A surface made of short strands and loops poses a mixed chemical problem. Charged side chains lie beside exposed backbone and scattered nonpolar groups, so a binder must cover the nonpolar parts while giving the polar ones partners in place of water. The target here, a Cupin 2 conserved barrel domain protein from Synergistales, presents such a site.

Target sequence: MIVKATEQHKVKREALRGGVGSALFGYVVSPGEGREGSRFQMVARIEIEPGASIGYHAHESDEEIYIILSGEGIYNDNGIETRVRPGDTAIAFRGESHGIRNAGDDTLVFWAIIAA

The starting design, and first lead, is a 71-residue minibinder that meets the site with two helices.

Starting sequence: SKLERLEKELKFIQAFYKFLNKQYAEAQEKLQKDPNNKYAKRVIRVLMRLMDAVEKLLMKVEEEAEKEKNQ

This is the structural model for those sequences.
């Protein structure tokens, strides 16, 4: 299955997980709309403008990967903040918590994948 | 019109989702200040379940509104 970049379902979410500002999602696999039997719960390209964030939150029954495409961010890894750059991969395994903020001057762009 | 009704519903659900996310942040802050706060842990679990359900509803209403635009 191929989802063309122009076919992504675009939505904007404000104050996600108590974060600042908004995040623009381009869904490839939308929450609740995954293929039967698939472990993928969400696949989306996410854009966060300077100063915006996704708030710190837990993954109790799933796990999430962020793959950084462009821009720079500060990733909160179970309470420890670390800078992330293009090419970096951040993983919150089941039972872990994470968040991310755009501390740079350019749009922070990353892929997010949730598996259960 | 059907589209106008759907867009009103969408605005309401979006505002509610934003409110839930704000409540989640408040409970998370309490838990970070006191990791033994059992009430905050329970509130977080309930809010996560509610936010998941509301997000699924958002996706359905957004999809329905998109279909109506394209008719």
């Amino acid at each position: 299955m191929i989802v063309k970049a122009t076919e992504q379902h675009k939505v904007k979410r404000e104050a996600l997980r108590g974060g600042v500002g908004s995040a623009l999602f381009g869904y490839v696999v939308s929450p609740g709309e995954g293929r039967e039997g698939s472990r993928f719960q969400m696949v989306a390209r996410i854009e966060i403008e300077p100063g915006a964030s996704i708030g710190y939150h837990a993954h109790e029954s799933d796990e999430e990967i962020y793959i950084i495409l462009s821009g720079e961010g500060i990733y909160n890894d179970n309470g420890i903040e670390t800078r992330v750059r293009p090419g970096d991969t951040a993983i919150a395994f089941r039972g872990e918590s994470h968040g991310i903020r755009n501390a740079g001057d350019d749009t922070l762009v990353f892929w997010a994948i949730i598996a259960a | 019109s059907k589209l106008e009704r759907l867009e009103k519903e969408l605005k309401f659900i979006q505002a509610f989702y934003k409110f839930l996310n704000k409540q989640y942040a408040e409970a998370q802050e309490k838990l970070q200040k006191d990791p033994n706060n059992k009430y905050a842990k329970r509130v977080i679990r309930v809010l996560m379940r509610l936010m998941d359900a509301v997000e699924k509803l958002l996706m359905k209403v957004e999809e329905e509104a998109e279909k109506e635009k394209n008719q």

Every structure and every effect on binding described here is computed rather than measured.

## Trial 1: L58→F

Binder L58, on helix 2, rests against target R13. The predicted effect of L58→F on binding is unfavorable. The variant cannot be placed reliably on the target; the rigid ring may be too bulky for the space leucine fills.

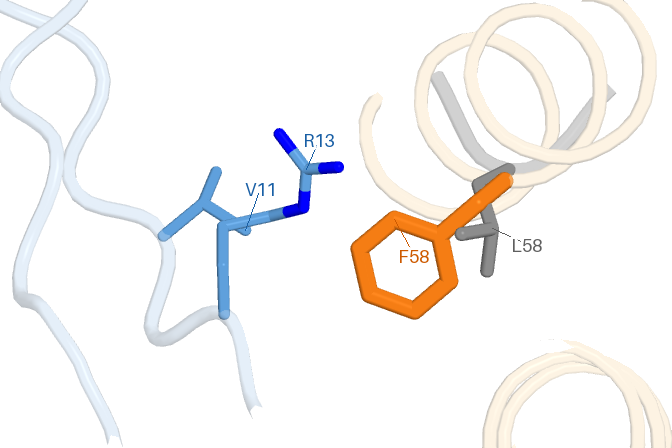
L58→F near target V11 and R13, with the old side chain gray, the new one orange and target residues blue. These views use one predicted model apiece and draw its polar contacts as dashes; a bond that most other predictions lack is treated as absent in the text.

## Trial 2: E62→L

Binder E62, a turn further along, forms a salt bridge with target R13. With E62→L, the binder's modelled hold loosens. The new contacts are uncertain, but leucine cannot pair with a charge, which suggests that the bridge matters.

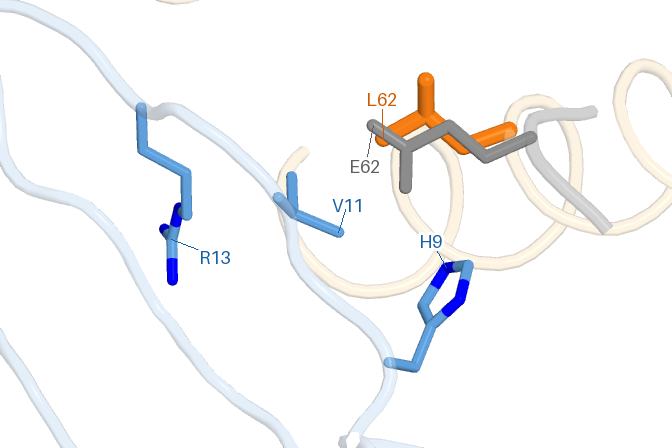
E62→L beside target H9, V11 and R13.

## Trial 3: E55→D

Binder E55, on helix 2, hydrogen-bonds to target Y27. Compared with the current lead, E55→D produces looser predicted binding. No dependable arrangement emerges. Aspartate keeps the charge but is one methylene shorter, so it may fail to reach the tyrosine.

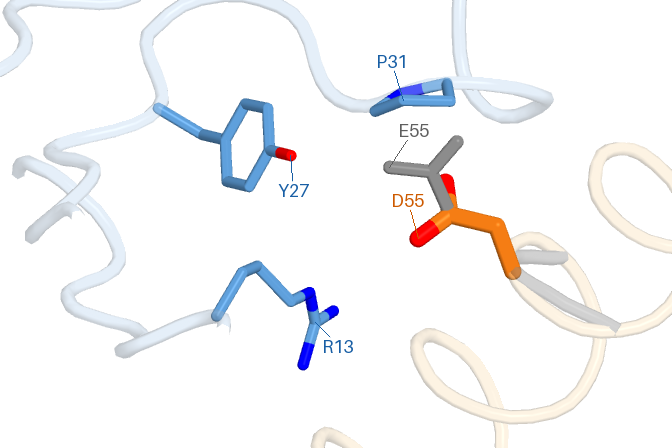
E55→D, laid onto the earlier design's pose, with target R13, Y27 and P31.

## Trial 4: E63→K

Binder E63, on helix 2, lies close to another negative charge, target E33. Computed binding strength for the E63→K variant is higher than for the current lead. The lysine forms a salt bridge with target E33, hydrogen-bonds to target S30 and lies against target H9. Turning repulsion into attraction probably explains the gain, and the edit is kept.

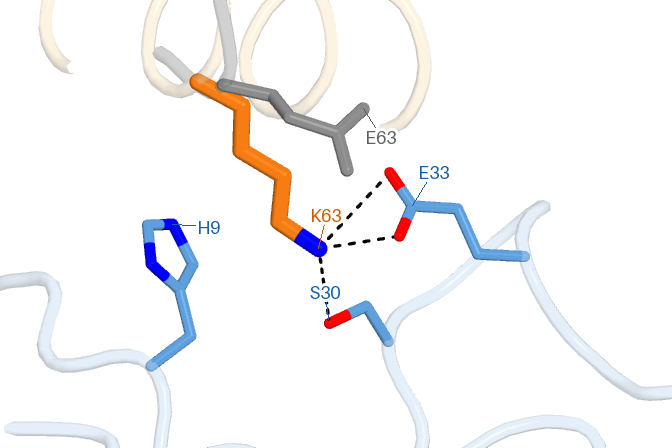
E63→K with target H9, S30 and E33.

## Trial 5: A25→R/K63→S

Binder A25, on helix 1, sits against target G18, while binder K63 engages target H9, S30 and E33. The binder carrying A25→R/K63→S is predicted to underperform the current lead. Its position on the target is unresolved. Serine gives up the salt bridge and arginine may crowd the loop, but the two effects cannot be separated.

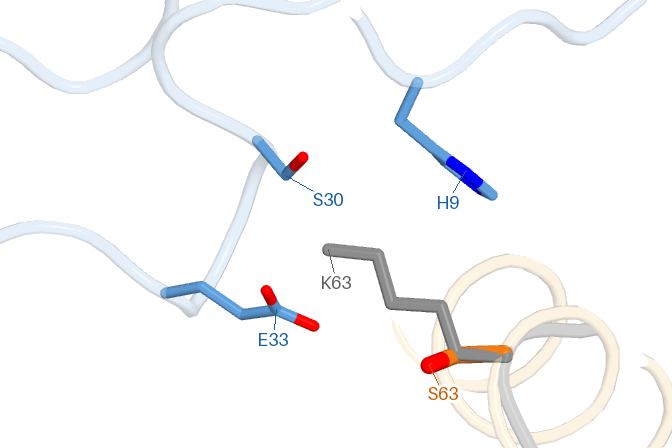
K63→S, superimposed on the earlier design's pose, with target H9, S30 and E33.

## Trial 6: M51→E

Binder M51, on helix 2, only grazes target R17. M51→E is computed to be unfavorable. Yet the glutamate forms a salt bridge with target R17, and binder E55 gains one with target R13, while binder M48 loses its contact with target R17. The contacts do not readily explain the result; a new ion pair may simply not repay the cost of shedding water.

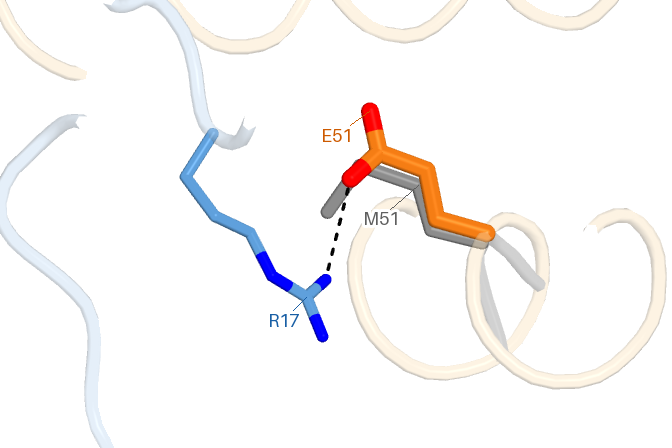
M51→E beside target R17.

## Trial 7: L58→F with K63 present

Binder L58 still leans on target R13 in the current lead. With L58→F, the predicted grip on the target weakens. Again no trustworthy placement results, and the same outcome in two backgrounds suggests that the ring fits poorly here.

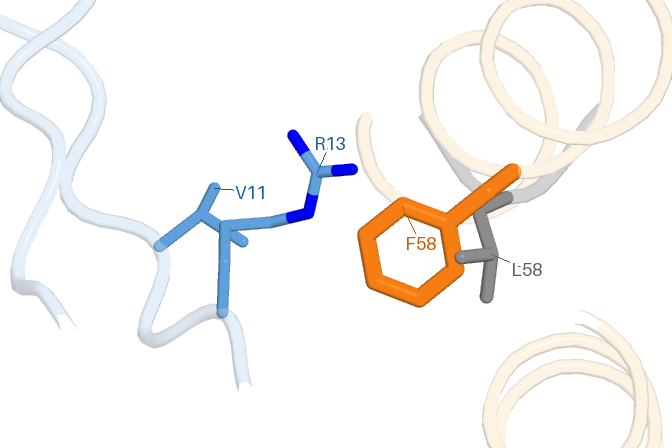
L58→F with target V11 and R13.

## Trial 8: M48→S

Binder M48, on helix 2, lies against target R17 and H57. Relative to the current lead, M48→S produces tighter modelled binding. Serine hardly reaches target R17, which now meets binder N21. Removing bulk may let the arginine settle against helix 1. The edit is carried forward.

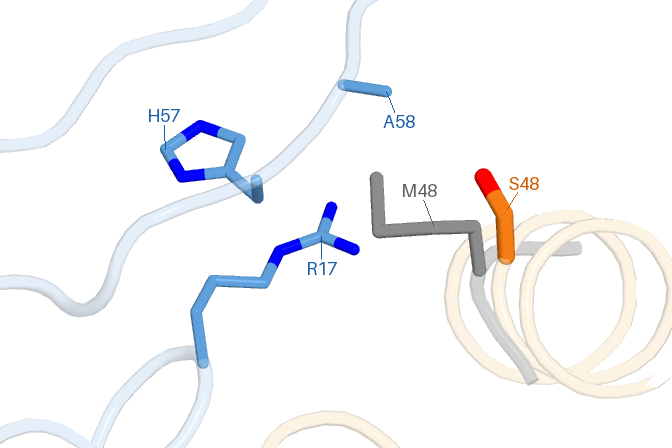
M48→S near target R17, H57 and A58.

## Trial 9: Y24→F/M59→D

Binder Y24, on helix 1, contacts target R17 and H57 and hydrogen-bonds to the backbone of target A58. Binder M59, on helix 2, covers target Y27, S30 and P31. Predicted binding strength for Y24→F/M59→D is far lower than for the current lead. The bound geometry is unclear. Phenylalanine lacks tyrosine's hydroxyl, and aspartate brings a negative charge near target E33; either or both could be responsible.

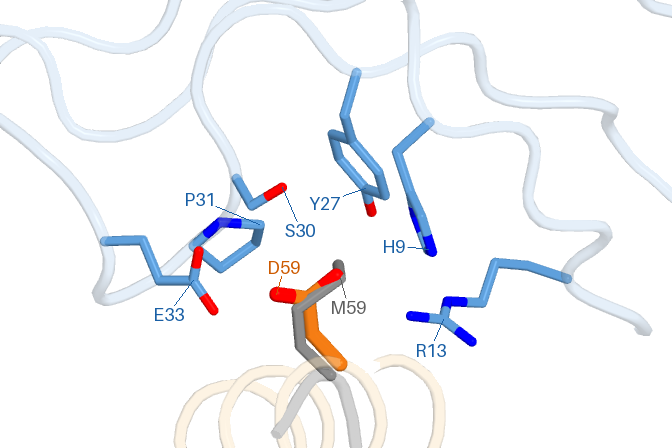
M59→D among target residues including Y27, S30, P31 and E33.

## Trial 10: K18→L/Q28→N

On helix 1, binder K18 forms a salt bridge with target E14, and binder Q28 brushes target Y56, H57 and A58. The binder carrying K18→L/Q28→N is expected to roughly match the current lead. Leucine rests on target E14, and asparagine hydrogen-bonds to the backbone of target Y56. The edits may each be neutral or may cancel, and neither is kept.

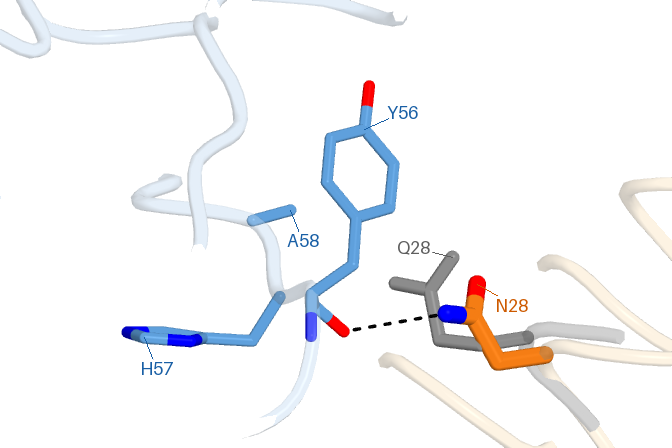
Q28→N beside target Y56, H57 and A58.

## Trial 11: K18→I

Binder K18, still paired with target E14, now changes alone. The predicted effect of K18→I is favorable. Isoleucine gives up the salt bridge and lies against the same glutamate. An exposed ion pair is often worth little, so nonpolar contact with the glutamate's methylene groups may serve better. The edit joins the current lead.

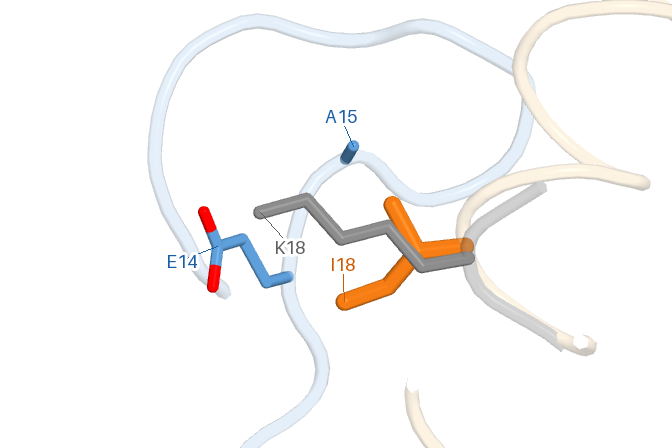
K18→I with target E14 and A15.

## Trial 12: A25→G

Binder A25 now makes only glancing contact with target R17 and G18. With A25→G, the computed hold on the target tightens. Glycine touches them just as lightly, but binder N21 shifts its packing from target R17 to A15, and binder Q28 settles on target Y56. Losing the methyl group may let the helix seat better against the loop. The edit is retained.

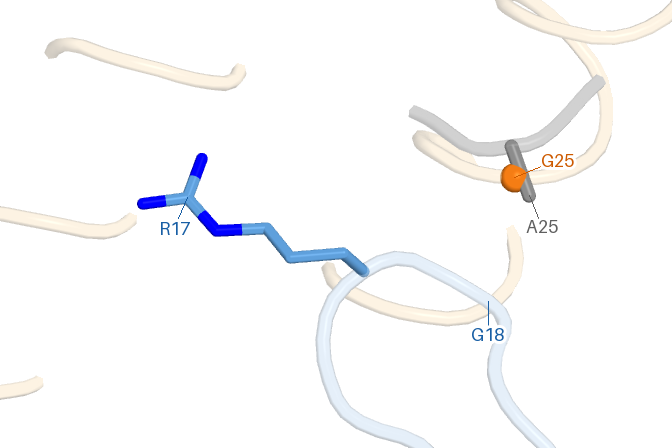
A25→G next to target R17 and G18.

## Trial 13: Y24→L/R45→E

Binder Y24 engages target R17, H57 and A58, while binder R45, on helix 2, just reaches target E60. Against the current lead, Y24→L/R45→E produces much looser predicted binding. Leucine keeps only the contact with target R17, and the new glutamate rests on target A58, near the like charge of target E60. Helix 1 gains hydrogen bonds to the target backbone but loses packing on target E14, A15 and L16. Both the missing tyrosine and the repulsion are plausible causes.

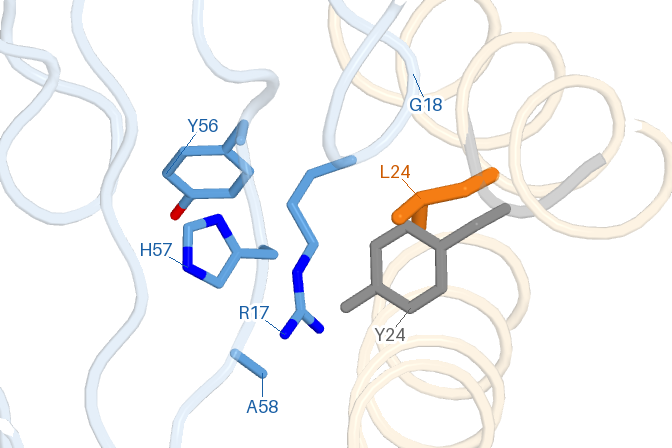
Y24→L with target R17, G18, Y56, H57 and A58.

## Trial 14: K56→I

Binder K56, on helix 2, lies over target G32. Modelled binding strength for K56→I is about level with the current lead. Isoleucine makes the same contact, although binder M59 loses touch with target P31. The charge appears dispensable here, and the edit is not adopted.

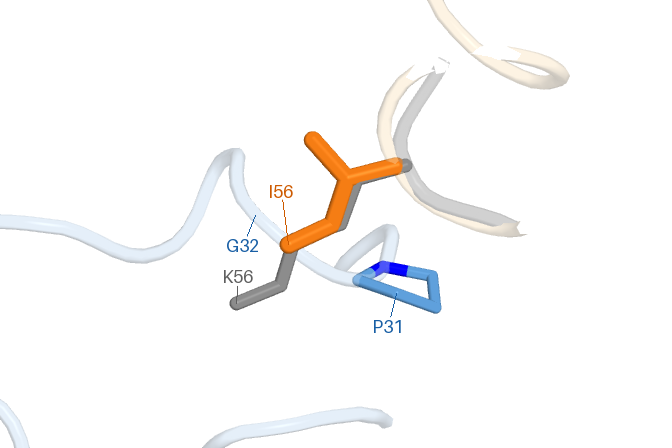
K56→I near target P31 and G32.

## Trial 15: Y17→F/M59→V

Binder Y17, on helix 1, rests on target R13 and L16, and binder M59 on target Y27, S30 and P31. The binder carrying Y17→F/M59→V is predicted to outperform the current lead. Phenylalanine keeps the contact with target L16, and valine only skims the surface. Binder E62 gains a hydrogen bond to target H9 and contact with target V11. The smaller side chains may let helix 2 seat better, though neither edit can be credited alone. Both are kept.

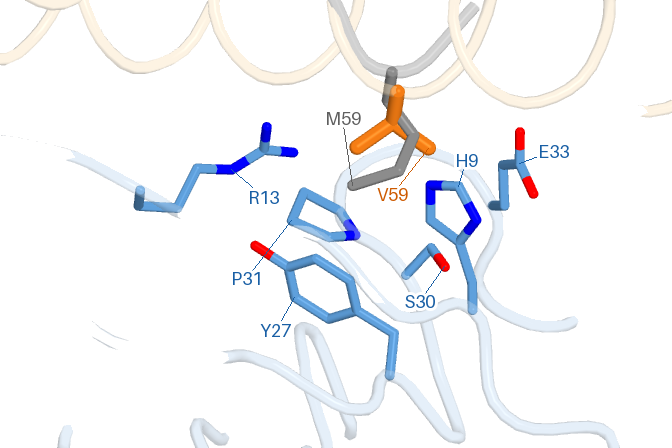
M59→V among target residues including R13, S30, P31 and E33.

## Trial 16: K41→R

Binder K41, on helix 2, has no persistent contact with the target. K41→R has essentially no predicted effect. Arginine finds no steady partner either, probably because the position lies outside the interface, and lysine stays.

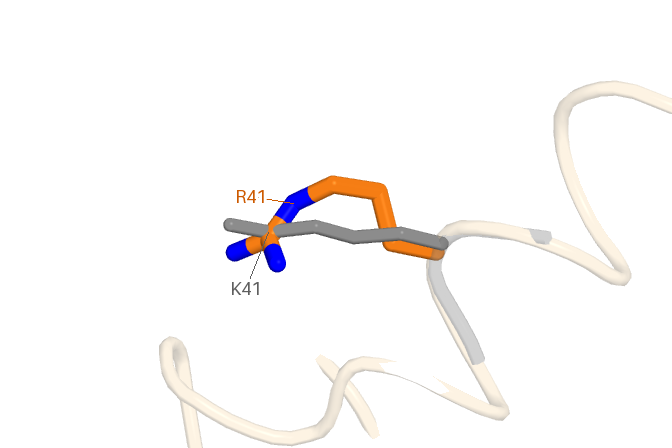
K41→R, with no target residue close enough to be drawn.

## The final design and what the target wants

The best design is the one from trial 15, carrying Y17→F/K18→I/A25→G/M48→S/M59→V/E63→K. It is predicted to bind far better than the starting design, and its interface is modelled with confidence.

Final sequence: SKLERLEKELKFIQAFFIFLNKQYGEAQEKLQKDPNNKYAKRVIRVLSRLMDAVEKLLVKVEKEAEKEKNQ

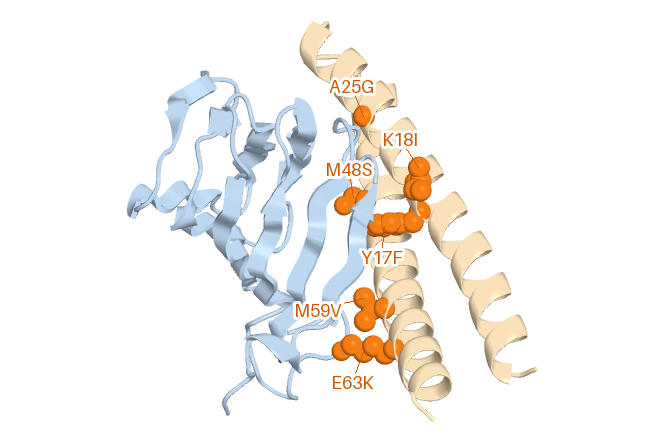
The final complex, with the target pale blue, the binder pale orange and side chains that differ from the start as orange spheres.

On helix 1, the predictions favor nonpolar side chains at binder positions 17 and 18, against target L16 and E14, and glycine at binder position 25. Binder N21 and Y24 supply hydrogen bonds to the target backbone. The asparagine is untested, and both variants lacking the tyrosine fare far worse, though each carries a second edit.

On helix 2, they favor complementary polar groups: binder E62 with target R13, binder K63 with target E33, and a full-length glutamate at binder position 55 for target Y27. Binder R45 also pairs with target E60 in the final model. Leucine suits binder position 58, and serine is preferred to methionine at 48, as is valine at 59 when accompanied by binder F17.

The predictions argue against acidic side chains near target E33 and probably target E60, phenylalanine at binder position 58, and glutamate at binder position 51. Overall, they favor a few well-placed charge pairs, with modest bulk where the helices meet the target's loops.